Interviewer: The surface this nanobody covers is a patch of strands and flanking loops on a DUF2218 domain-containing protein from Corynebacterium.

The target sequence is: MLYSHALVLTQRPARYGKQMAAHFAHKLETSWDGEMGTLLFVGRGKDCDDPRFAYEGTAVVTMTCVEQGLDIVIDAPEELLSRFEGVVVRHLVRFGASEDLAVTFEQKQRAE

The starting nanobody is: EVQLVESGGGLVQAGGSLRLSCVASGIILELHVAAWYRQPPGNERDWVATIFGSLTAYADSVKGRFTVSRDNAKNTLYLQMNSLEPEDTATYYCWDNKHNIWGQGTLVTVSS

Co-folded model of the target and the binder:
């Protein structure tokens, strides 16, 4: 199973993790405990009127503060990985514009 | 081999109740995002409910009537459906996020 991974280098990982969770809290199930959090992008089905939710399955974004910054994992059906990489990149780059925050995902294979 | 097997569907009068089961083998449901979707006749699958750890979420059309739960000892996902309406008629599928796998489905028919 493929998953997406990024390590976002920053001195302020908790700030960005909290900001991501707060931004999405009105639309998604989210969590943030100060060091780790989850965004749960639930697909409503292919016929959903809102294109932001017009897919099947769920993308789970896990954000963890680590020594070097913010560690981000996306678990989703393979066809959704690039889409949710884009969602995460767009928001974090905007939130971290003052420090030129860079977000680069790599797709990796899990052991089966 | 990973498998999901739904059961518990059938014919029920409007206002009635059913409990669907999804038995998983080859995976541990406790560690994954799991969901129920339903496919009304002639339509695409619609999201019904999601469970991840203690977190649950429901489509607006079923809130207050349906409850998703998990029995970790039996590796089984449940959907308790109360106050059933004719528009709940569909084939109900369980889904596992980690493997992006669906069960075979169980048919629920609600008569008026």
């Amino acid at each position: 199973m493929l998953y997406s991974h990024a390590l976002v280098l920053t001195q302020r990982p908790a700030r960005y993790g909290k900001q991501m969770a707060a931004h999405f809290a009105h639309k998604l199930e989210t969590s943030w405990d100060g060091e780790m959090g989850t965004l749960l992008f639930v697909g409503r089905g292919k016929d959903c009127d809102d294109p932001r939710f017009a897919y099947e399955g769920t993308a789970v974004v896990t954000m963890t503060c680590v020594e070097q910054g913010l560690d981000i994992v996306i678990d989703a059906p393979e066809e959704l990985l690039s889409r949710f990489e884009g969602v995460v990149v767009r928001h974090l780059v905007r939130f971290g514009a003052s420090e030129d925050l860079a977000v680069t995902f790599e797709q990796k294979q899990r052991a089966e | 081999e990973v498998q999901l097997v739904e059961s518990g569907g059938g014919l029920v009068q409007a206002g009635g109740s059913l409990r669907l089961s999804c038995v998983a083998s080859g995976i541990i449901l406790e560690l994954h995002v799991a969901a129920w979707y339903r496919q009304p006749p002639g339509n695409e699958r619609d999201w019904v409910a999601t469970i991840f750890g203690s977190l649950t979420a429901y489509a607006d059309s079923v809130k207050g009537r349906f409850t998703v739960s998990r029995d970790n000892a039996k590796n089984t996902l449940y959907l308790q459906m109360n106050s059933l309406e004719p528009e709940d008629t569909a084939t109900y599928y369980c889904w596992d996020n980690k493997h992006n796998i669906w069960g075979q489905g169980t048919l629920v028919t609600v008569s008026s």

How do they meet?

Designer: Every structure and outcome here comes from computation, with nothing measured. Numbering runs sequentially along each chain, without an antibody scheme.

The target's strands expose L40, V42, T58 and V60, a largely nonpolar patch with acidic residues around it. From the binder's loops, V33 in CDR1 rests on target T58 and V60, F52 in CDR2 on target L40, and W95 in CDR3 on target G57, T58 and P77. In the binder's framework, Y37 hydrogen-bonds to the backbone of target G43 and G57, W47 makes a backbone-to-backbone hydrogen bond with target R44, and R45 forms a salt bridge with target E56.

Each variant is compared with the template, meaning the best design so far.

Interviewer: Up, down or flat: how does the F52V and A57G variant affect binding?

Designer: Down, by prediction. Valine still reaches target L40, while glycine loses alanine's faint contact with target E29. Both CDR2 replacements remove nonpolar surface, which may explain the decline, but their effects cannot be separated.

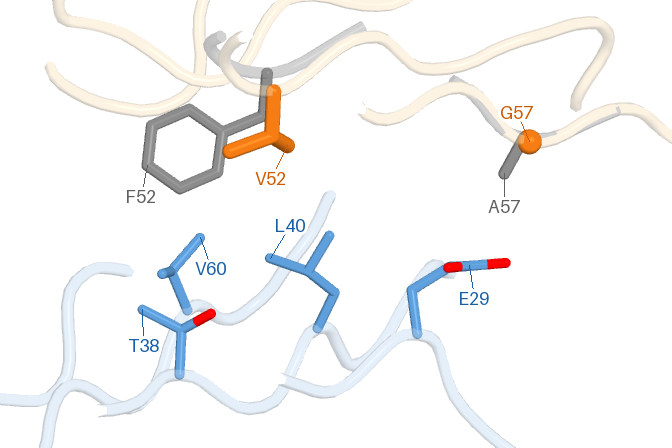
F52V and A57G near target E29, L40 and V60, with old side chains gray, new ones orange and target residues blue. In every panel, a dashed line is a polar contact in that particular model; only those that persist from model to model count as bonds in the text.

Interviewer: How does N97D with H99Y change affinity for the target?

Designer: It is predicted to lower it sharply. In the template's CDR3, N97 lightly brushes target M1, T58, V60, D75, A76 and P77, and H99 grazes target M1. The variant cannot be placed reliably, so its contacts are unknown. A new negative charge near target D75 is one plausible cause.

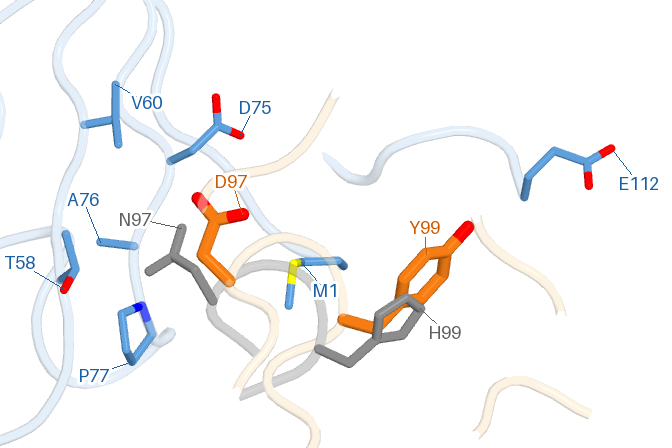
N97D and H99Y with target M1, T58, V60, D75 and P77.

Interviewer: Would T56L with N97Y be worth keeping?

Designer: No, modelled binding declines steeply, and no dependable docking emerges. Binder T56 only skims target E29. Tyrosine is much larger than the binder's N97 and might crowd the area around target T58 and P77, although the leucine could contribute too.

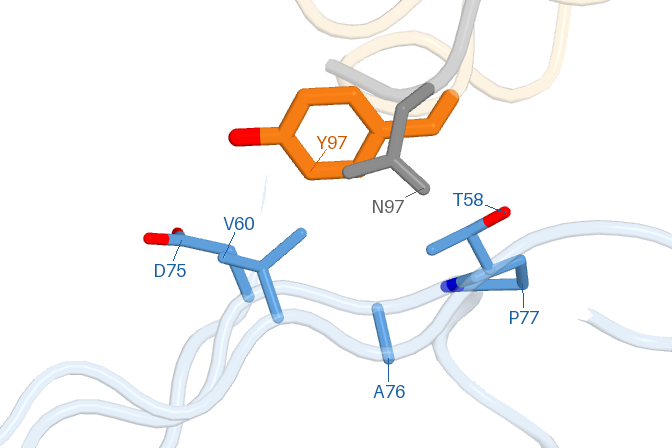
N97Y laid onto the template's pose, beside target T58, V60, D75 and P77.

Interviewer: Does L55D with W95T impair binding?

Designer: Yes, predicted binding is severely impaired, and the binder's position becomes uncertain. In the template, L55 lies against target E29 and W95 covers target G57, T58 and P77. Aspartate could repel that glutamate, and threonine offers far less surface than tryptophan. This pair alone cannot show which matters.

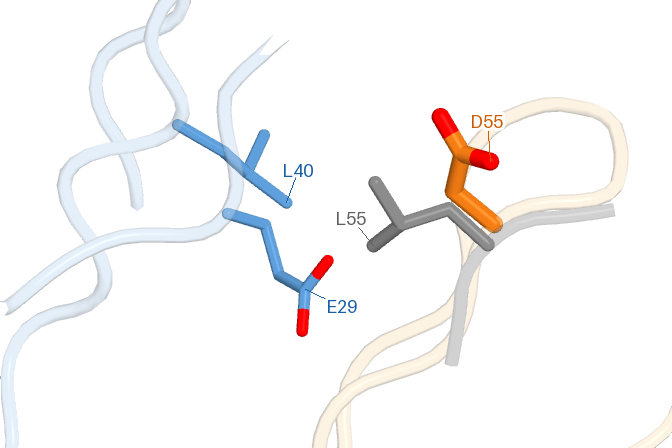
L55D beside target E29 and L40.

Interviewer: Does T50L with N97Y weaken or strengthen the binder's grip?

Designer: It greatly weakens the predicted grip, leaving no credible arrangement. Binder T50, in CDR2, sits just within reach of target L40, V42 and T58. Both replacements add bulk, perhaps where there is little room. N97Y has now fared badly with two different partners, which casts suspicion on it without isolating it.

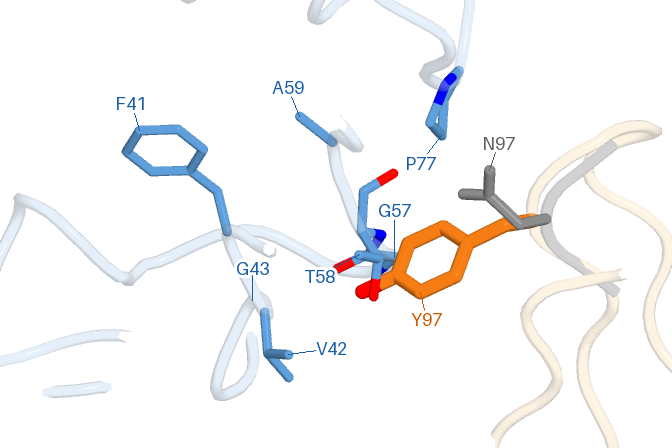
N97Y superimposed on the template's pose, with target V42, G57, T58 and P77.

Interviewer: Is binding up, down or flat with T50I and L55G?

Designer: Far down in the prediction, with no settled placement. Isoleucine replaces a small polar side chain near target V42, and glycine removes the side chain that leans on target E29. Crowding, lost packing or a looser CDR2 could each be responsible.

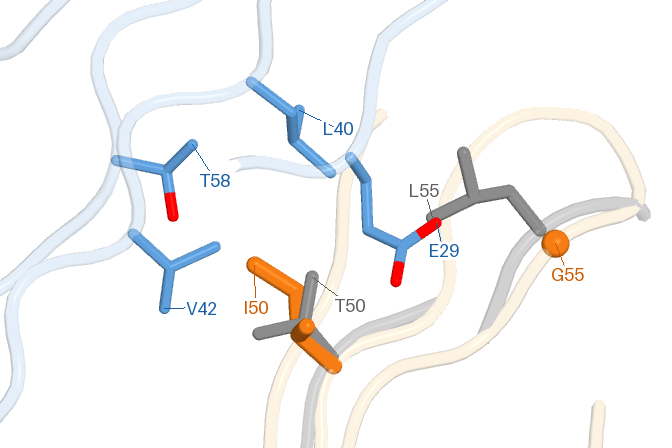
T50I and L55G laid onto the template's pose, near target E29, L40, V42 and T58.

Interviewer: What do F52L and N97K do to affinity?

Designer: They are expected to lower it greatly, and the modelled complex is unreliable. Leucine gives up the aromatic ring over target L40. Lysine might seem a match for target D75, yet variants with acidic, aromatic and basic residues at binder position 97 have all lost. That suggests asparagine's fit matters more than charge.

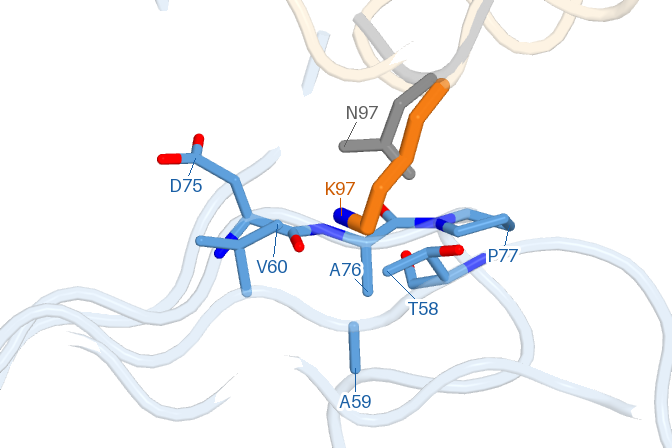
N97K placed on the template's pose, with target T58, V60, D75 and P77.

Interviewer: If H99G and N100R were adopted, would they be worth keeping?

Designer: Not especially; predicted binding barely changes. Glycine grazes target M1 as histidine does. Binder N100 rests on target P77, whereas arginine also reaches target M1 and E78 and forms a salt bridge with target E79. Binder F52 gains target T38 and V60 as well. The extra contacts bring no clear benefit, possibly because immobilizing and desolvating arginine has a cost. The starting design remains the template.

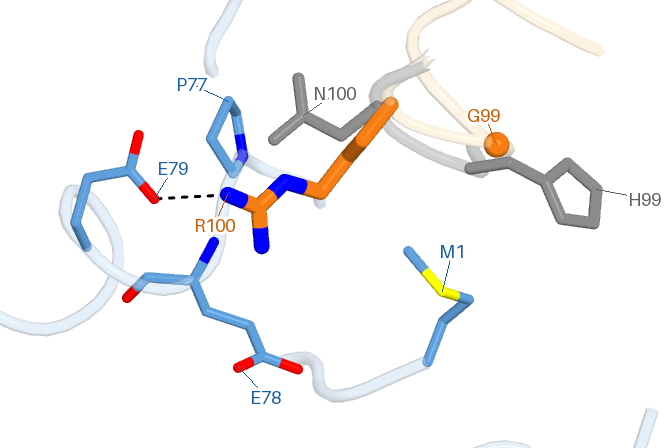
N100R and H99G with target M1, P77, E78 and E79.

Interviewer: Does F52Y with K98Q impair binding?

Designer: No, it improves predicted binding. Where phenylalanine meets target L40, tyrosine spreads across target T38, L40 and V60. In CDR3, K98 only brushes target M1 and R110, while glutamine settles against that methionine. Binder L55 loses its packing with target E29.

Broader coverage of the strands may help, as may removing a positive charge near target R110. Both replacements enter the template.

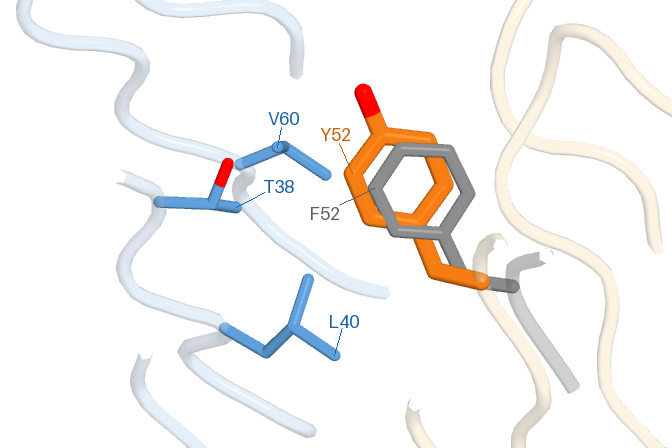
F52Y with target T38, L40 and V60.

Interviewer: Do I28D and W95T weaken or strengthen the grip?

Designer: They strengthen it in the model, and both are carried forward. Binder position 28, in CDR1, has no lasting target contact before or after. Threonine gives up tryptophan's contacts with target G57, T58 and P77, but binder N97 now packs against target T58 and P77 and hydrogen-bonds to the T58 backbone. Binder E44 is no longer close to the like-charged target E56, and binder N100 leaves target P77.

This rearrangement may compensate for the missing ring; direct contacts explain no role for I28D. Since W95T is tolerated here, L55D looks the likelier cause of their earlier joint loss, though the template differs.

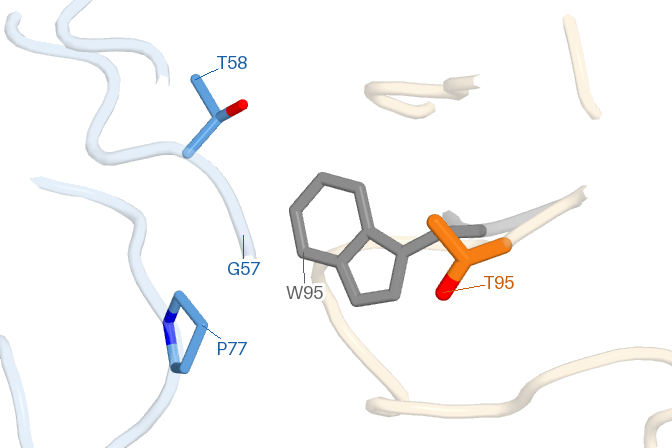
W95T with target G57, T58 and P77.

Interviewer: Up, down or flat for Y52E with L55E?

Designer: Steeply down, as computed, with no trustworthy pose. In this template Y52 covers target T38, L40 and V60, and L55 also touches target T38. Two glutamates would put charge against a mostly nonpolar patch near target E29, probably bringing both a desolvation cost and repulsion.

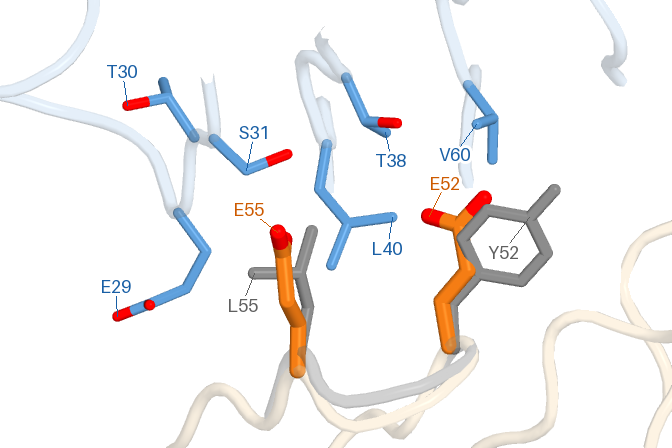
Y52E and L55E laid onto the template's pose, near target E29, T38, L40 and V60.

Interviewer: How does Y52M with L55H change affinity?

Designer: It lowers the expected affinity. Of tyrosine's partners, methionine keeps only target V60. Histidine loses leucine's contact with target T38 and scarcely reaches target E29, while binder E44 comes near the like-charged target D47. Thinner CDR2 packing is a reasonable explanation.

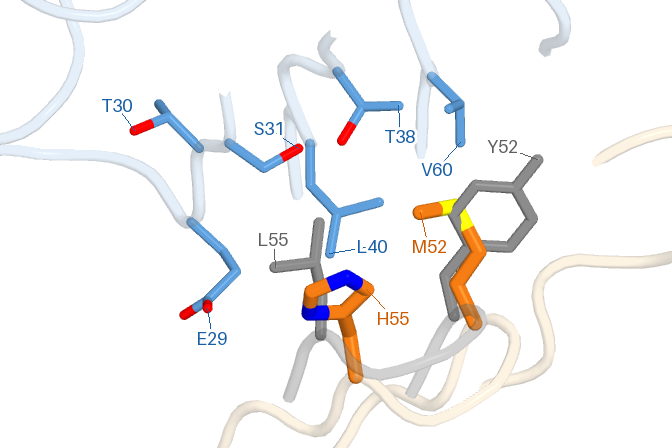
Y52M and L55H with target E29, T38, L40 and V60.

Interviewer: Would A57L and T95W be worth adopting?

Designer: Yes, predicted binding improves, and this becomes the template. Alanine only skims target E29 and V42, whereas leucine packs against E29, presumably along its nonpolar stem. The restored tryptophan again covers target G57, T58 and P77, and binder L55 returns to target E29.

There are apparent costs: binder E44 sits near target D47 and E56, binder T50 loses its packing on target V42, and binder Y52 loses target T38 and V60. The added packing seems to outweigh these, but neither replacement can be credited alone.

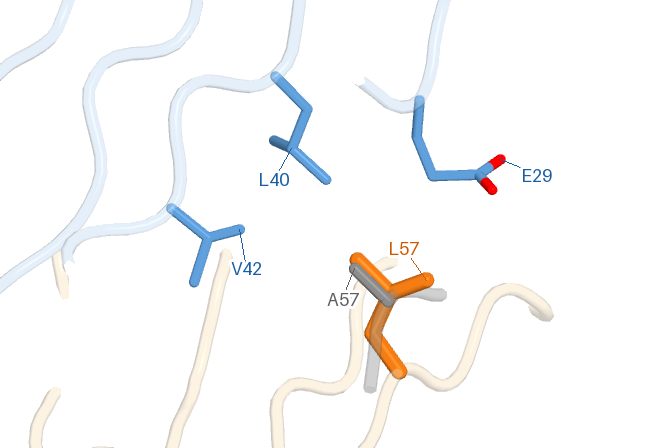
A57L with target E29, L40 and V42.

Interviewer: Does V33E with L55D impair binding?

Designer: Yes, heavily in the prediction, which finds no convincing placement. Binder V33 rests on target T58, so glutamate there would probably bury an unpaired charge. Aspartate again puts an acid where leucine meets target E29. Either could be enough.

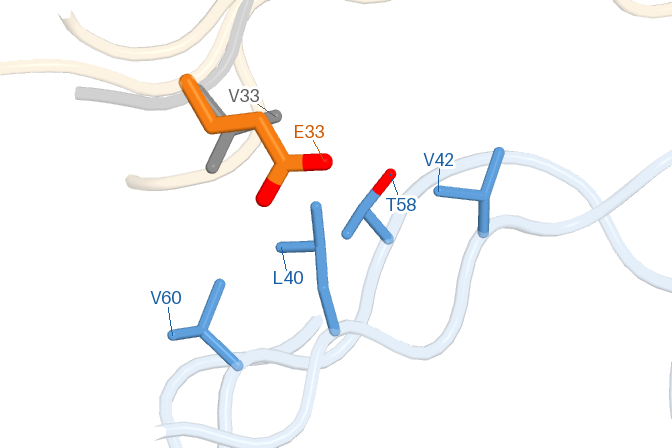
V33E overlaid on the template's pose, with target L40, V42, T58 and V60.

Interviewer: Is the grip weaker or stronger with L55I and L57Y?

Designer: Weaker, as modelled. Both positions keep their contact with target E29, and tyrosine adds packing on target V42 and a hydrogen bond to the backbone of target K27. The contacts do not explain this decline.

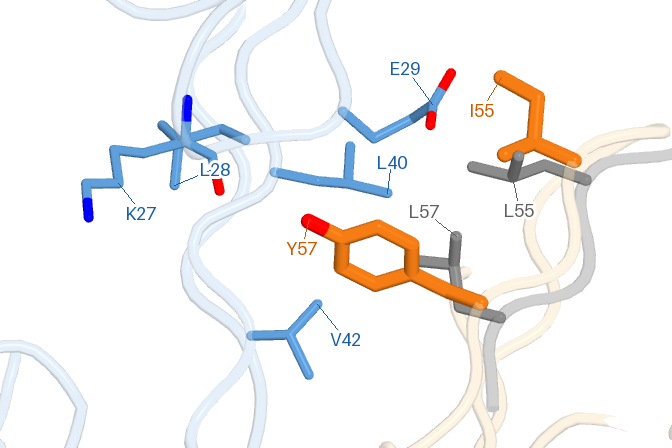
L57Y and L55I with target K27, E29, L40 and V42.

Interviewer: Does L57Y with N100F send binding up or down, or leave it flat?

Designer: Far down, by prediction, and the complex is too uncertain to read. In the template, L57 touches target E29 and N100 touches target P77. Two large rings may be hard to accommodate. L57Y is shared with the preceding variant, but its own effect remains unresolved.

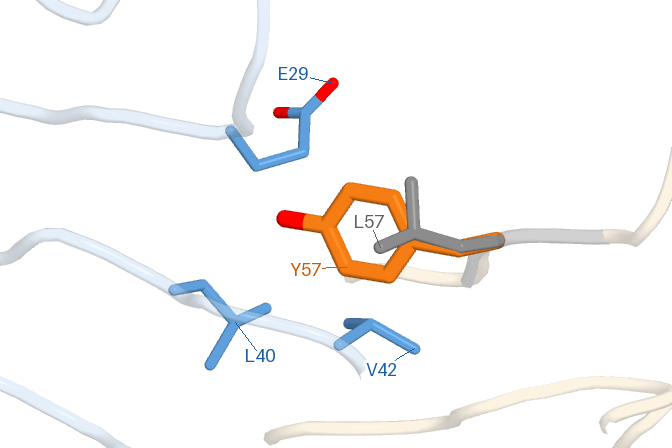
L57Y laid onto the template's pose, beside target E29, L40 and V42.

Interviewer: How does affinity respond to Y52K with N97D?

Designer: Computed affinity falls a long way. Lysine still lies on target L40, but brings a charge to that nonpolar spot. Asparagine's light contacts with target M1, V60 and D75 shrink to M1 alone with aspartate, consistent with repulsion from D75.

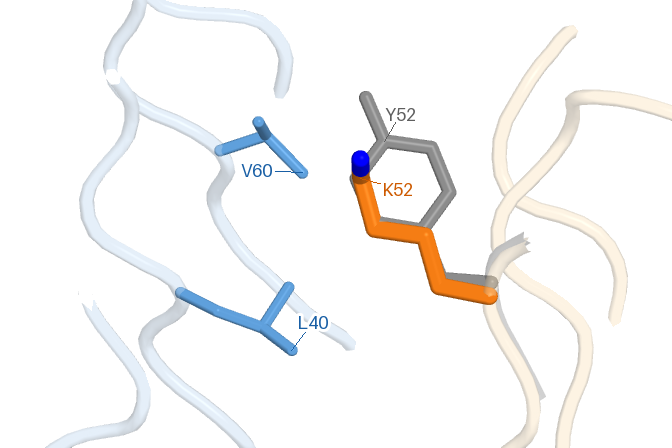
Y52K with target L40 and V60.

Interviewer: Would T50I with L55M be worth keeping?

Designer: No, predicted binding drops greatly, with no reliable docking. Binder T50 grazes target V42, and binder L55 rests on target E29. Both new side chains are nonpolar, so shape or the loss of threonine's hydroxyl may be the issue. Every variant enlarging position 50 fares badly, though always with a second replacement.

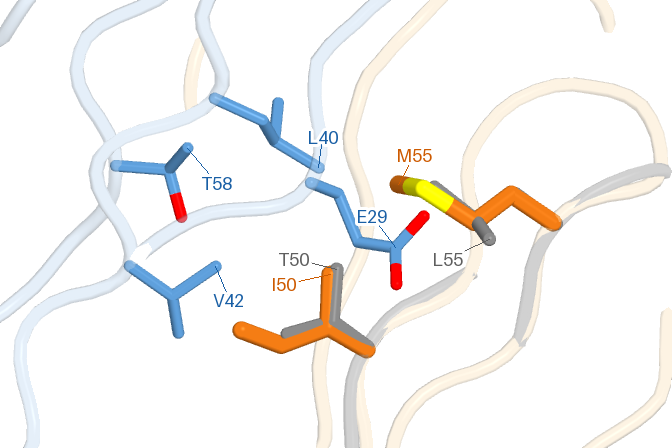
L55M and T50I superimposed on the template's pose, near target E29, L40, V42 and T58.

Interviewer: Which design is best overall?

Designer: The one carrying I28D, F52Y, A57L and K98Q, with W95 restored. Its predicted binding is far better than the starting design's, and its interface is modelled with confidence.

Its sequence is: EVQLVESGGGLVQAGGSLRLSCVASGIDLELHVAAWYRQPPGNERDWVATIYGSLTLYADSVKGRFTVSRDNAKNTLYLQMNSLEPEDTATYYCWDNQHNIWGQGTLVTVSS

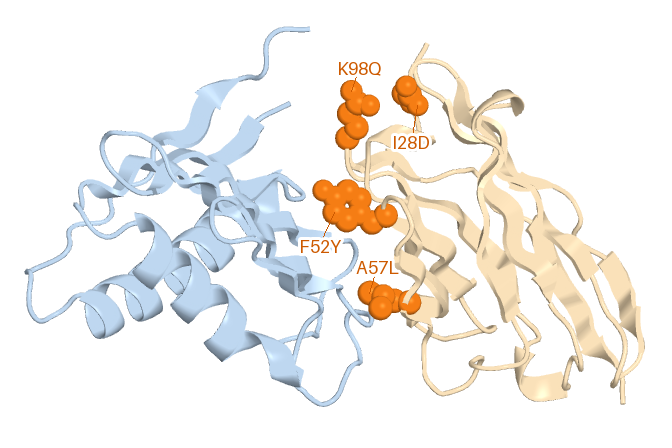
The whole final complex, with the target pale blue, the binder pale orange and side chains that differ from the start as orange spheres.

Interviewer: What does this target want from a binder?

Designer: The predictions favor uncharged packing over the strands and their edges: a compact nonpolar V33 on target T58, an aromatic Y52 on target L40, and leucines at binder positions 55 and 57 against target E29. Binder W95 covers target G57, T58 and P77, although an improved variant does without it. Framework residues Y37, R45, W47 and W102 meet the target's loop around G43, R44 and E56 through hydrogen bonds, packing and a salt bridge; no variant tests them.

The predictions also favor keeping the binder's small, polar T50 and N97, however light their contacts. They disfavor added bulk at those two positions, and charge at binder positions 33, 52, 55 and 97, especially acids facing target E29 or D75. Because the replacements come in pairs, each of these preferences is an inference.